# Designing a nanobody against a cold-shock protein

Exposed phenylalanine rings surrounded by charges of both signs pose a mixed chemical problem: a binder has to cover a nonpolar surface while accommodating acidic and basic groups that would otherwise face water. Here that surface lay on the strands and adjoining loops of a cold-shock protein from the Bacteroidota/Chlorobiota group. All structures and binding changes were computed, and none was checked by measurement.

Target sequence: MQKGKLKFFDTSRGFGFIEPLDGGEDVFLHANNLAGMTSGEDLRDGQTIEYETEETEKGLSALNASPAEEAGGVR

Starting nanobody: EVQLVESGGGLVQPGRSLTLSCAASGFTVSDNYMGWYRQAPGKQRELVAAIYGDFIDYADSVKGRFTISRDNAKNSIYLQMNSLRPEDTALYYCAAQVLTDDPKRYWGQGTQVTVSS

Predicted starting complex, target first:
């Protein structure tokens, strides 16, 4: 499982992109790869996302993506 | 057929500027997620800047120095690179996430930017 910040999620087209916390290439997120009962409409820009990375010939895609605790947390 | 053609790379001295261009065909740049990426020898390819609609993002290392822009009439994106540093030396790629019912990311061949005295 990796973590990244959601750059945006376009609910009308069903996709978004994640900025990995470790840097590198951004990761494509399709609505069909949201985990469990997570809906794209509940996602917010800048939100920390937990996900698995699938490397394809076309780039990085996220699998089983869901909101995670924000890094740096509250005391 | 989707094509991305980068241009504008070159050898420049530190502190100088370059503008990279990426001409797209086979899709409309304004409807899709577009970005500039770079890969230095021995490093992973990294995002430099991205644009999608009104959304614009930059890598922390280039914020304030680089600007991504889009010209819909020419179906092109650009990267204005100011205050270039040796650490910006890399092969720069234009890429698009084309958003159809079978979404795919396409890559150009790259244009070399070398910043050296």
């Amino acid at each position: 499982m990796q973590k990244g910040k959601l750059k945006f999620f376009d609910t009308s087209r069903g996709f978004g992109f994640i900025e990995p916390l470790d840097g590198g290439e951004d990761v494509f997120l399709h609505a069909n790869n949201l985990a469990g009962m997570t809906s794209g409409e509940d996602l917010r820009d800048g939100q920390t996302i937990e996900y698995e990375t699938e490397e394809t010939e076309k780039g990085l895609s996220a699998l089983n993506a869901s909101p995670a605790e924000e890094a740096g947390g509250v005391r | 057929e989707v094509q991305l053609v980068e241009s504008g790379g070159g050898l420049v001295q530190p502190g100088r500027s370059l503008t990279l261009s990426c001409a797209a065909s086979g899709f409309t740049v304004s409807d899709n997620y577009m970005g500039w990426y770079r890969q230095a020898p021995g490093k992973q390819r990294e995002l430099v800047a991205a644009i999608y609609g009104d959304f614009i993002d930059y890598a922390d290392s280039v914020k304030g120095r680089f600007t991504i822009s889009r010209d819909n009439a020419k179906n092109s994106i650009y990267l204005q690179m100011n205050s270039l540093r040796p650490e910006d030396t890399a092969l720069y790629y234009c890429a698009a996430q084309v958003l159809t019912d079978d979404p795919k990311r396409y890559w150009g061949q790259g244009t070399q930017v070398t910043v050296s005295s």

Residues were numbered sequentially along each chain, without an antibody numbering scheme. In the starting model, the nanobody's three variable loops, CDR1, CDR2 and CDR3, covered target F8, F15, F17 and F28, while its framework met target E25 and D26. Each step edited the running best, initially the starting nanobody.

## 1. Q97->I and R105->Y

The CDR3 edits Q97->I and R105->Y were predicted to diminish binding greatly. Binder Q97 had rested against target F17 and F28, while binder R105 had touched target F17 and K58 and formed a salt bridge with target D26. The variant could not be placed reliably on the target. Losing the charge pair was a plausible cause, but the two edits could not be judged separately, and neither was kept.

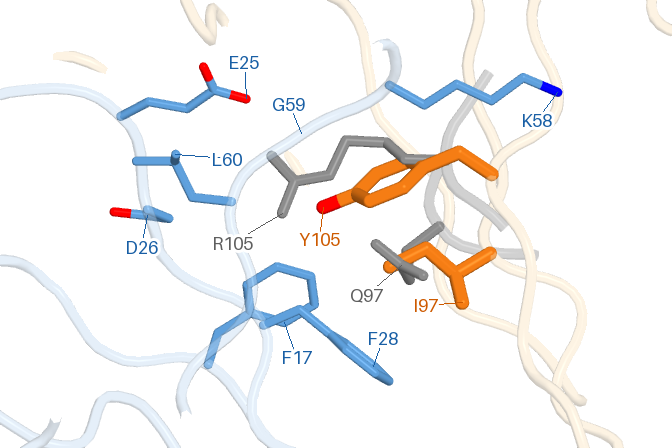
Binder edits Q97->I and R105->Y near target F17, D26, F28 and K58, with old side chains in gray, new ones in orange and target residues in blue. The close-ups each come from a single predicted structure, whose polar contacts are dashed; only those that persist from model to model count as bonds in the text.

## 2. S30->E and L99->V

Combining S30->E in CDR1 with L99->V in CDR3 gave a design that was superior by the score and became the running best. Binder position 30 made no stable contact as either serine or glutamate. Binder L99 had leaned on target R13 and F15, with a backbone hydrogen bond to R13, whereas the shorter valine held no persistent contact. Binder R105 also stopped packing against target K58. These losses did not explain the gain, and neither edit could claim it alone.

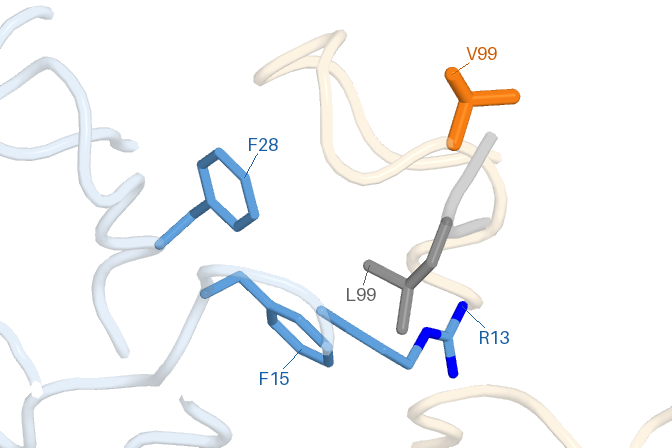
Binder edit L99->V beside target R13, F15 and F28.

## 3. Y52->P and T100->N

With Y52->P in CDR2 and T100->N in CDR3, the design was far inferior by the score and was dropped. Binder Y52 had lain against target F8, D10 and F15 and hydrogen-bonded to target D10 and R13, while binder T100 had touched target F15. No dependable binding arrangement emerged afterward. Proline offers neither an aromatic ring nor a hydroxyl and restricts the backbone, which made it a likely, though unproven, cause.

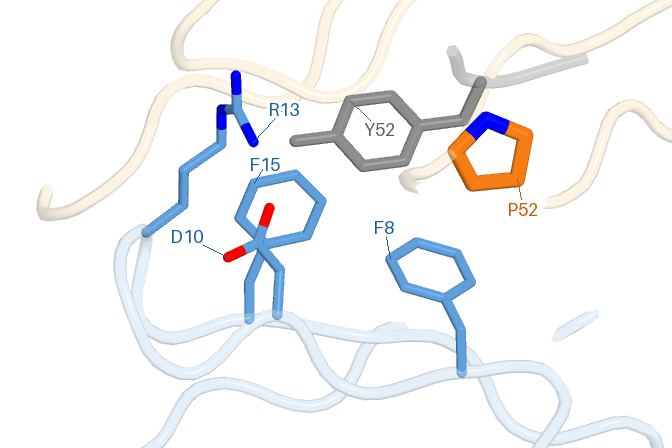
Binder edit Y52->P among target F8, D10, R13 and F15.

## 4. D31->Q and Q97->K

Pairing D31->Q in CDR1 with Q97->K in CDR3 was predicted to diminish binding sharply, so the running best stood. Binder D31 had made a backbone hydrogen bond to target R13, and binder Q97 had covered target F17 and F28. The variant's position on the target was uncertain. Burying a lysine charge against phenylalanines may have been costly, although the edit at position 31 could also have contributed.

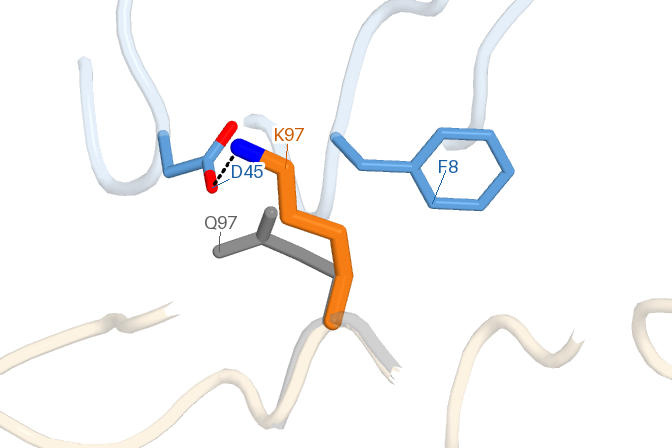
Binder edit Q97->K with target F8 and D45, the old binder superimposed on the new pose.

## 5. R105->Q

The single CDR3 edit R105->Q was far inferior by the score and was discarded. In the running best, binder R105 had lain on target F17, formed salt bridges with target E25 and D26, and hydrogen-bonded to the target backbone at D26, K58 and L60. With glutamine, the model found no convincing fit. This isolated edit suggested that polarity alone could not replace arginine's reach and positive charge.

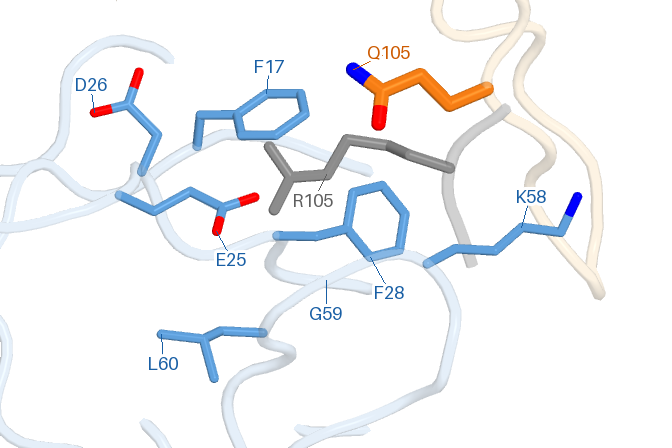
Binder edit R105->Q near target F17, E25, D26, K58 and L60.

## 6. P103->I and K104->Y

Together, the adjacent CDR3 edits P103->I and K104->Y were predicted to diminish binding greatly, and neither was retained. Isoleucine kept proline's contact with target F28 and added target F17, while tyrosine lay against target K58 as lysine had. Binder V99 gained a backbone hydrogen bond to target R13. In the framework, however, binder Y37 lost its hydrogen bond and packing with target D26, and binder R45 lost its salt bridge to target E25. Reshaping the loop may have bought local packing at the expense of polar contacts elsewhere.

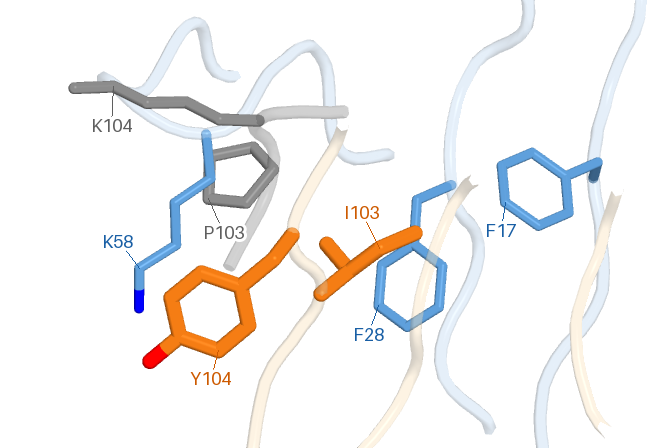
Binder edits P103->I and K104->Y with target F17, F28 and K58, the old binder overlaid on the new pose.

## 7. Y33->F

In CDR1, Y33->F left the design far inferior by the score, and tyrosine stayed. Binder Y33 had set its ring against target F8 and F17 while hydrogen-bonding to target K7 and D26. Phenylalanine lacks only the hydroxyl, yet no reliable complex was modelled with it. The likely lesson was that this position needed to satisfy the neighboring charged groups as well as cover the rings.

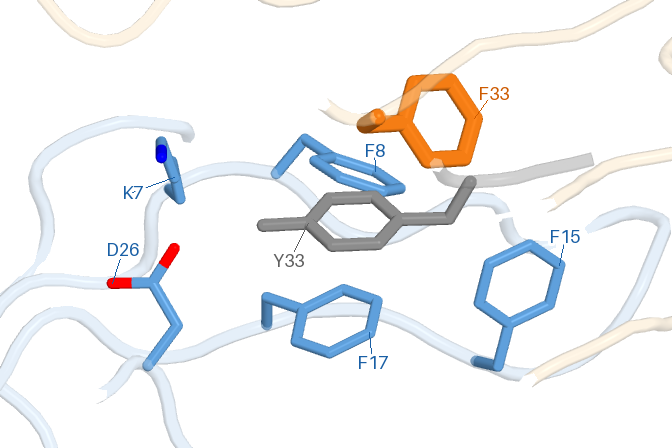
Binder edit Y33->F among target K7, F8, F17 and D26.

## 8. G53->R

The CDR2 edit G53->R left the design essentially level by the score and was not adopted. Glycine had made no lasting contact. Arginine formed a salt bridge with target D10 but also approached the positive charge of target R13. Attraction and repulsion may have roughly cancelled, a hazard wherever opposite charges sit close together on a target.

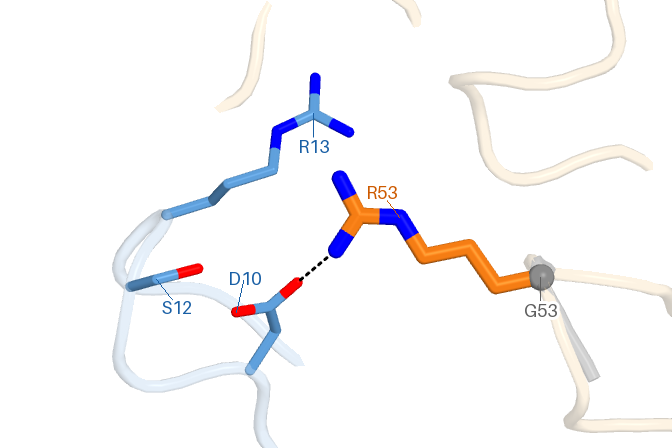
Binder edit G53->R beside target D10, S12 and R13.

## 9. K104->W

The CDR3 edit K104->W was predicted to boost binding and joined E30 and V99 in the running best. Lysine had touched target K58, while tryptophan spread across both target E57 and K58. Binder D102 gained a salt bridge with target K58 and binder V99 a backbone hydrogen bond to target R13, although binder W107 lost its hydrogen bond to the backbone of target K58. A broad, neutral ring probably suited the hydrocarbon portions of these target side chains, and removing a like charge may have helped the new salt bridge form.

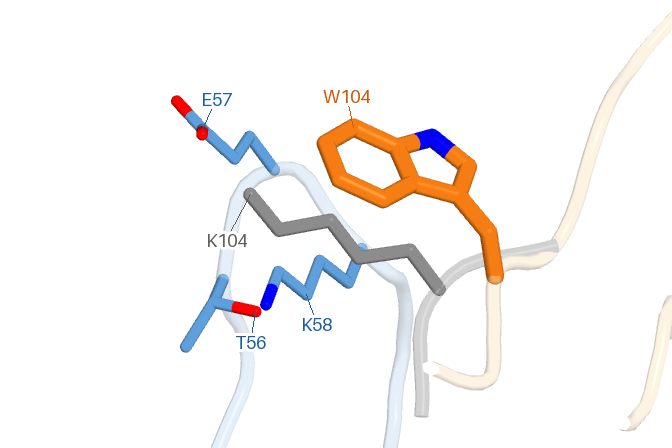
Binder edit K104->W alongside target T56, E57 and K58.

## 10. V99->L and W104->R

Making V99->L and W104->R in CDR3 produced a design inferior by the score, which was set aside. Leucine kept valine's backbone hydrogen bond to target R13 and its contacts with target F15 and F28, and added packing against R13. Arginine hydrogen-bonded to the backbone of target E57 but lay against target K58, bringing like charges together. Binder D102 gained packing with that lysine, while binder R105 lost its contact with target F17. Repulsion may have outweighed the additions, though neither edit was tested alone.

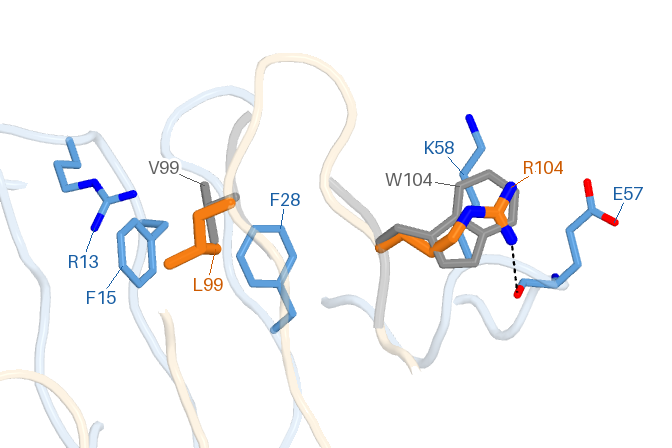
Binder edits V99->L and W104->R with target R13, F15, F28, E57 and K58.

## 11. R105->H

On its own, R105->H in CDR3 was predicted to diminish binding severely, so arginine remained. It had linked target F17, the charge and backbone of target D26, and the backbone of target K58. The histidine variant had no trustworthy placement. Histidine is shorter and mostly uncharged at neutral pH, so it probably shared glutamine's shortcomings.

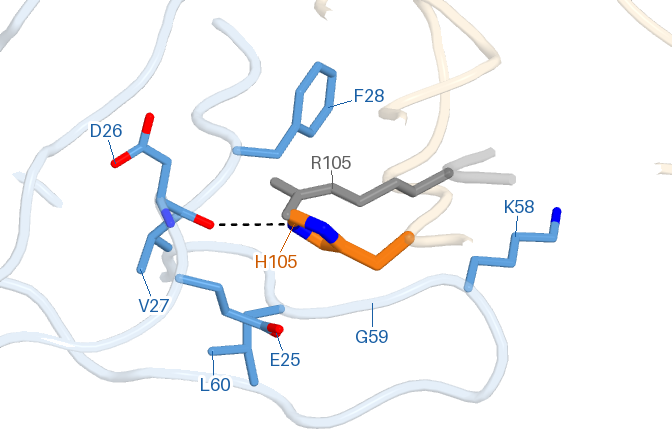
Binder edit R105->H near target E25, D26, F28 and K58.

## 12. W104->K and R105->Y

The CDR3 pair W104->K and R105->Y was far inferior by the score and was not carried forward. It removed both the tryptophan lying across target E57 and K58 and the arginine paired with target D26, leaving the binding geometry unresolved. Lysine at binder position 104 had been compatible with a defined complex earlier, so suspicion fell mainly on position 105, without this step proving it.

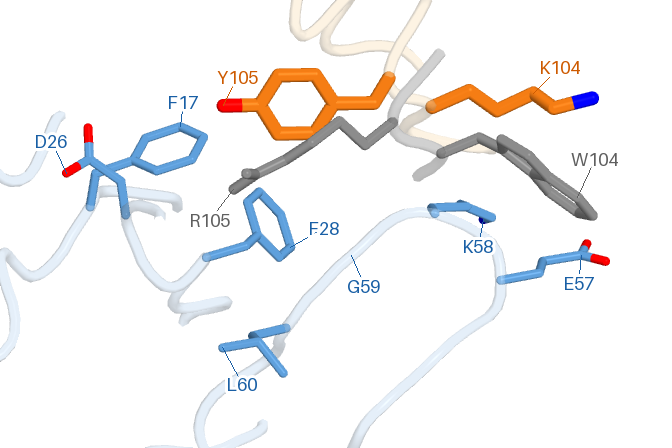
Binder edits W104->K and R105->Y near target F17, D26, E57 and K58.

## 13. Y33->I

The CDR1 edit Y33->I was predicted to diminish binding greatly and was rejected. Tyrosine had hydrogen-bonded to target K7 and D26 and nestled against target F8, F17 and D26. With isoleucine, no well-defined interface emerged. Taken with the phenylalanine result, this implied that a purely hydrophobic side chain was insufficient here, whether aromatic or branched.

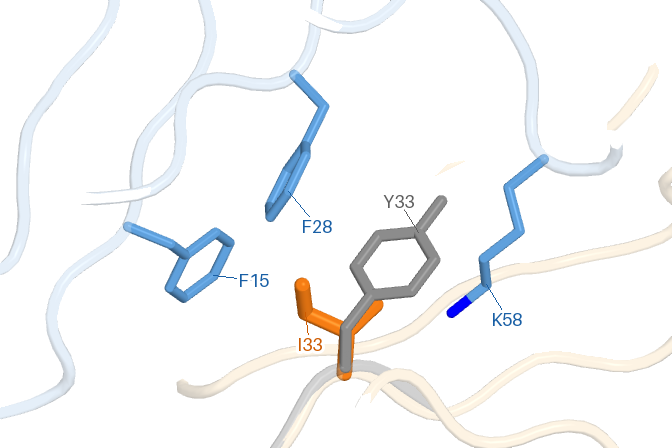
Binder edit Y33->I with target F15, F28 and K58, the old binder superimposed on the new pose.

## 14. D57->S

After D57->S in CDR2, the design was far inferior by the score, and the running best was unchanged. Binder D57 had packed against target K7 and formed a salt bridge with it, despite lying near the negative target E19. Serine made only a hydrogen bond to that lysine. Contacts of binder Q44 with target G24 and binder R105 with target F17 also disappeared. The charge pair apparently mattered more than relief from the nearby repulsion.

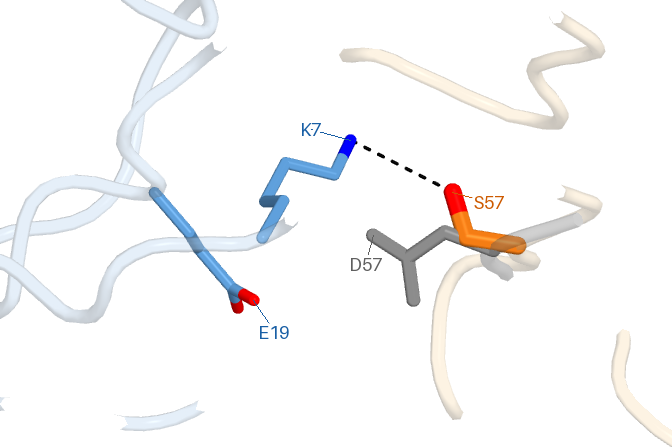
Binder edit D57->S beside target K7 and E19.

## 15. F55->Q and Q97->L

Introducing F55->Q in CDR2 with Q97->L in CDR3 was predicted to diminish binding steeply, and both edits were dropped. Binder F55 had covered target K7 and F8, and binder Q97 had met target F17 and F28. The new complex was too uncertain to interpret. Leucine might have seemed a natural partner for phenylalanines, but its effect could not be separated from the loss of the ring at position 55.

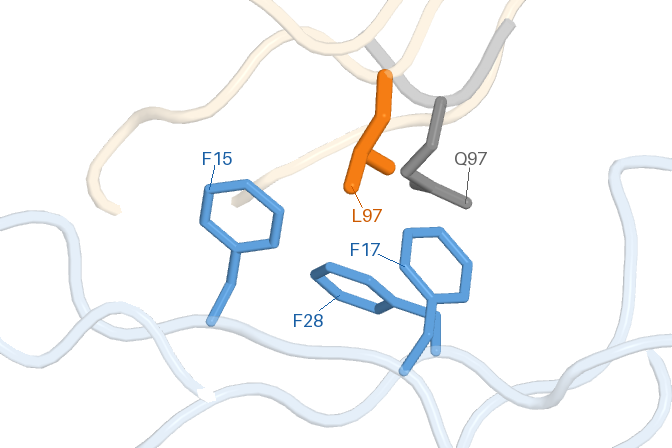
Binder edit Q97->L near target F15, F17 and F28.

## 16. Y33->H and R105->T

The combination of Y33->H in CDR1 and R105->T in CDR3 was far inferior by the score and was not kept. Both original residues had touched target F17 and engaged target D26, tyrosine by a hydrogen bond and arginine by a salt bridge as well. No credible arrangement was found for the variant. The shorter replacements probably could not span ring and acid in the same way, though their separate effects were unknown.

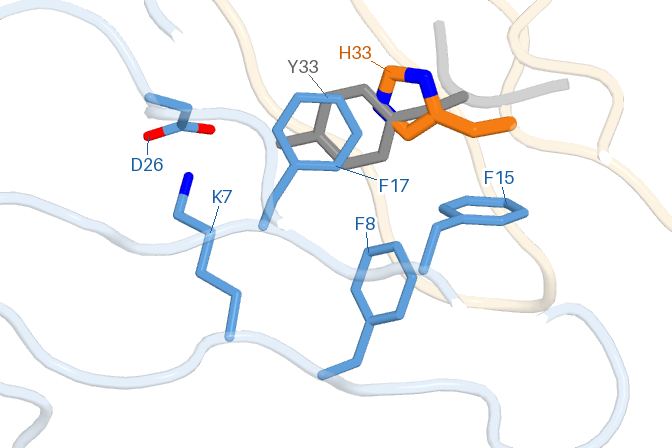
Binder edit Y33->H among target K7, F8, F17 and D26.

## The resulting design and what the target wanted

The overall best was the design from step 9, carrying S30->E, L99->V and K104->W. It was far superior to the start by the score, and its interface was predicted with confidence.

Final nanobody: EVQLVESGGGLVQPGRSLTLSCAASGFTVEDNYMGWYRQAPGKQRELVAAIYGDFIDYADSVKGRFTISRDNAKNSIYLQMNSLRPEDTALYYCAAQVVTDDPWRYWGQGTQVTVSS

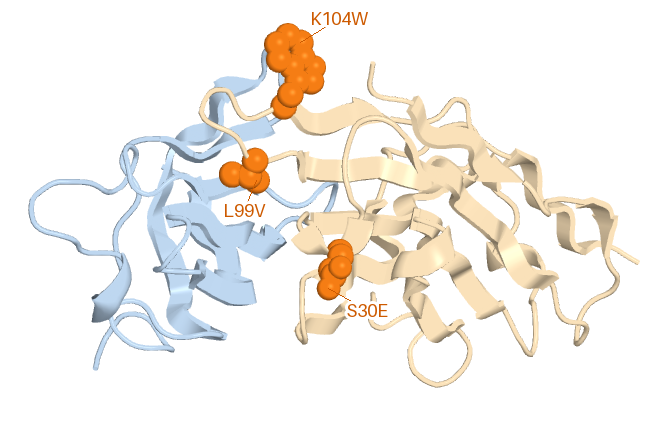
The whole final complex, with the target in pale blue, the binder in pale orange and side chains that differ from the start as orange spheres.

The predictions favored side chains that combined packing with a matched polar contact. Single edits gave the clearest evidence: tyrosine at binder position 33 to cover target F8 and F17 while bonding to K7 and D26, arginine at binder position 105 to join target F17 and D26, and aspartate at binder position 57 to pair with target K7. At binder position 104, they preferred tryptophan over lysine against target E57 and K58.

Binder Y52, F55, Q97 and P103 covered more of the aromatic patch, and the predictions favored keeping them, although each was changed only alongside another edit. The same caution applied to binder E30 and V99, which arrived together. The modelled interface also included the framework, with binder Y37 and R45 engaging target D26 and E25, respectively.

The predictions argued against removing the hydroxyl at binder position 33 or the charges at 57 and 105. More tentatively, they discouraged placing a positive side chain at binder position 104 beside target K58 or gaining CDR3 packing at the cost of framework contacts, and they showed no benefit from a new salt bridge that brought a like charge close to target R13.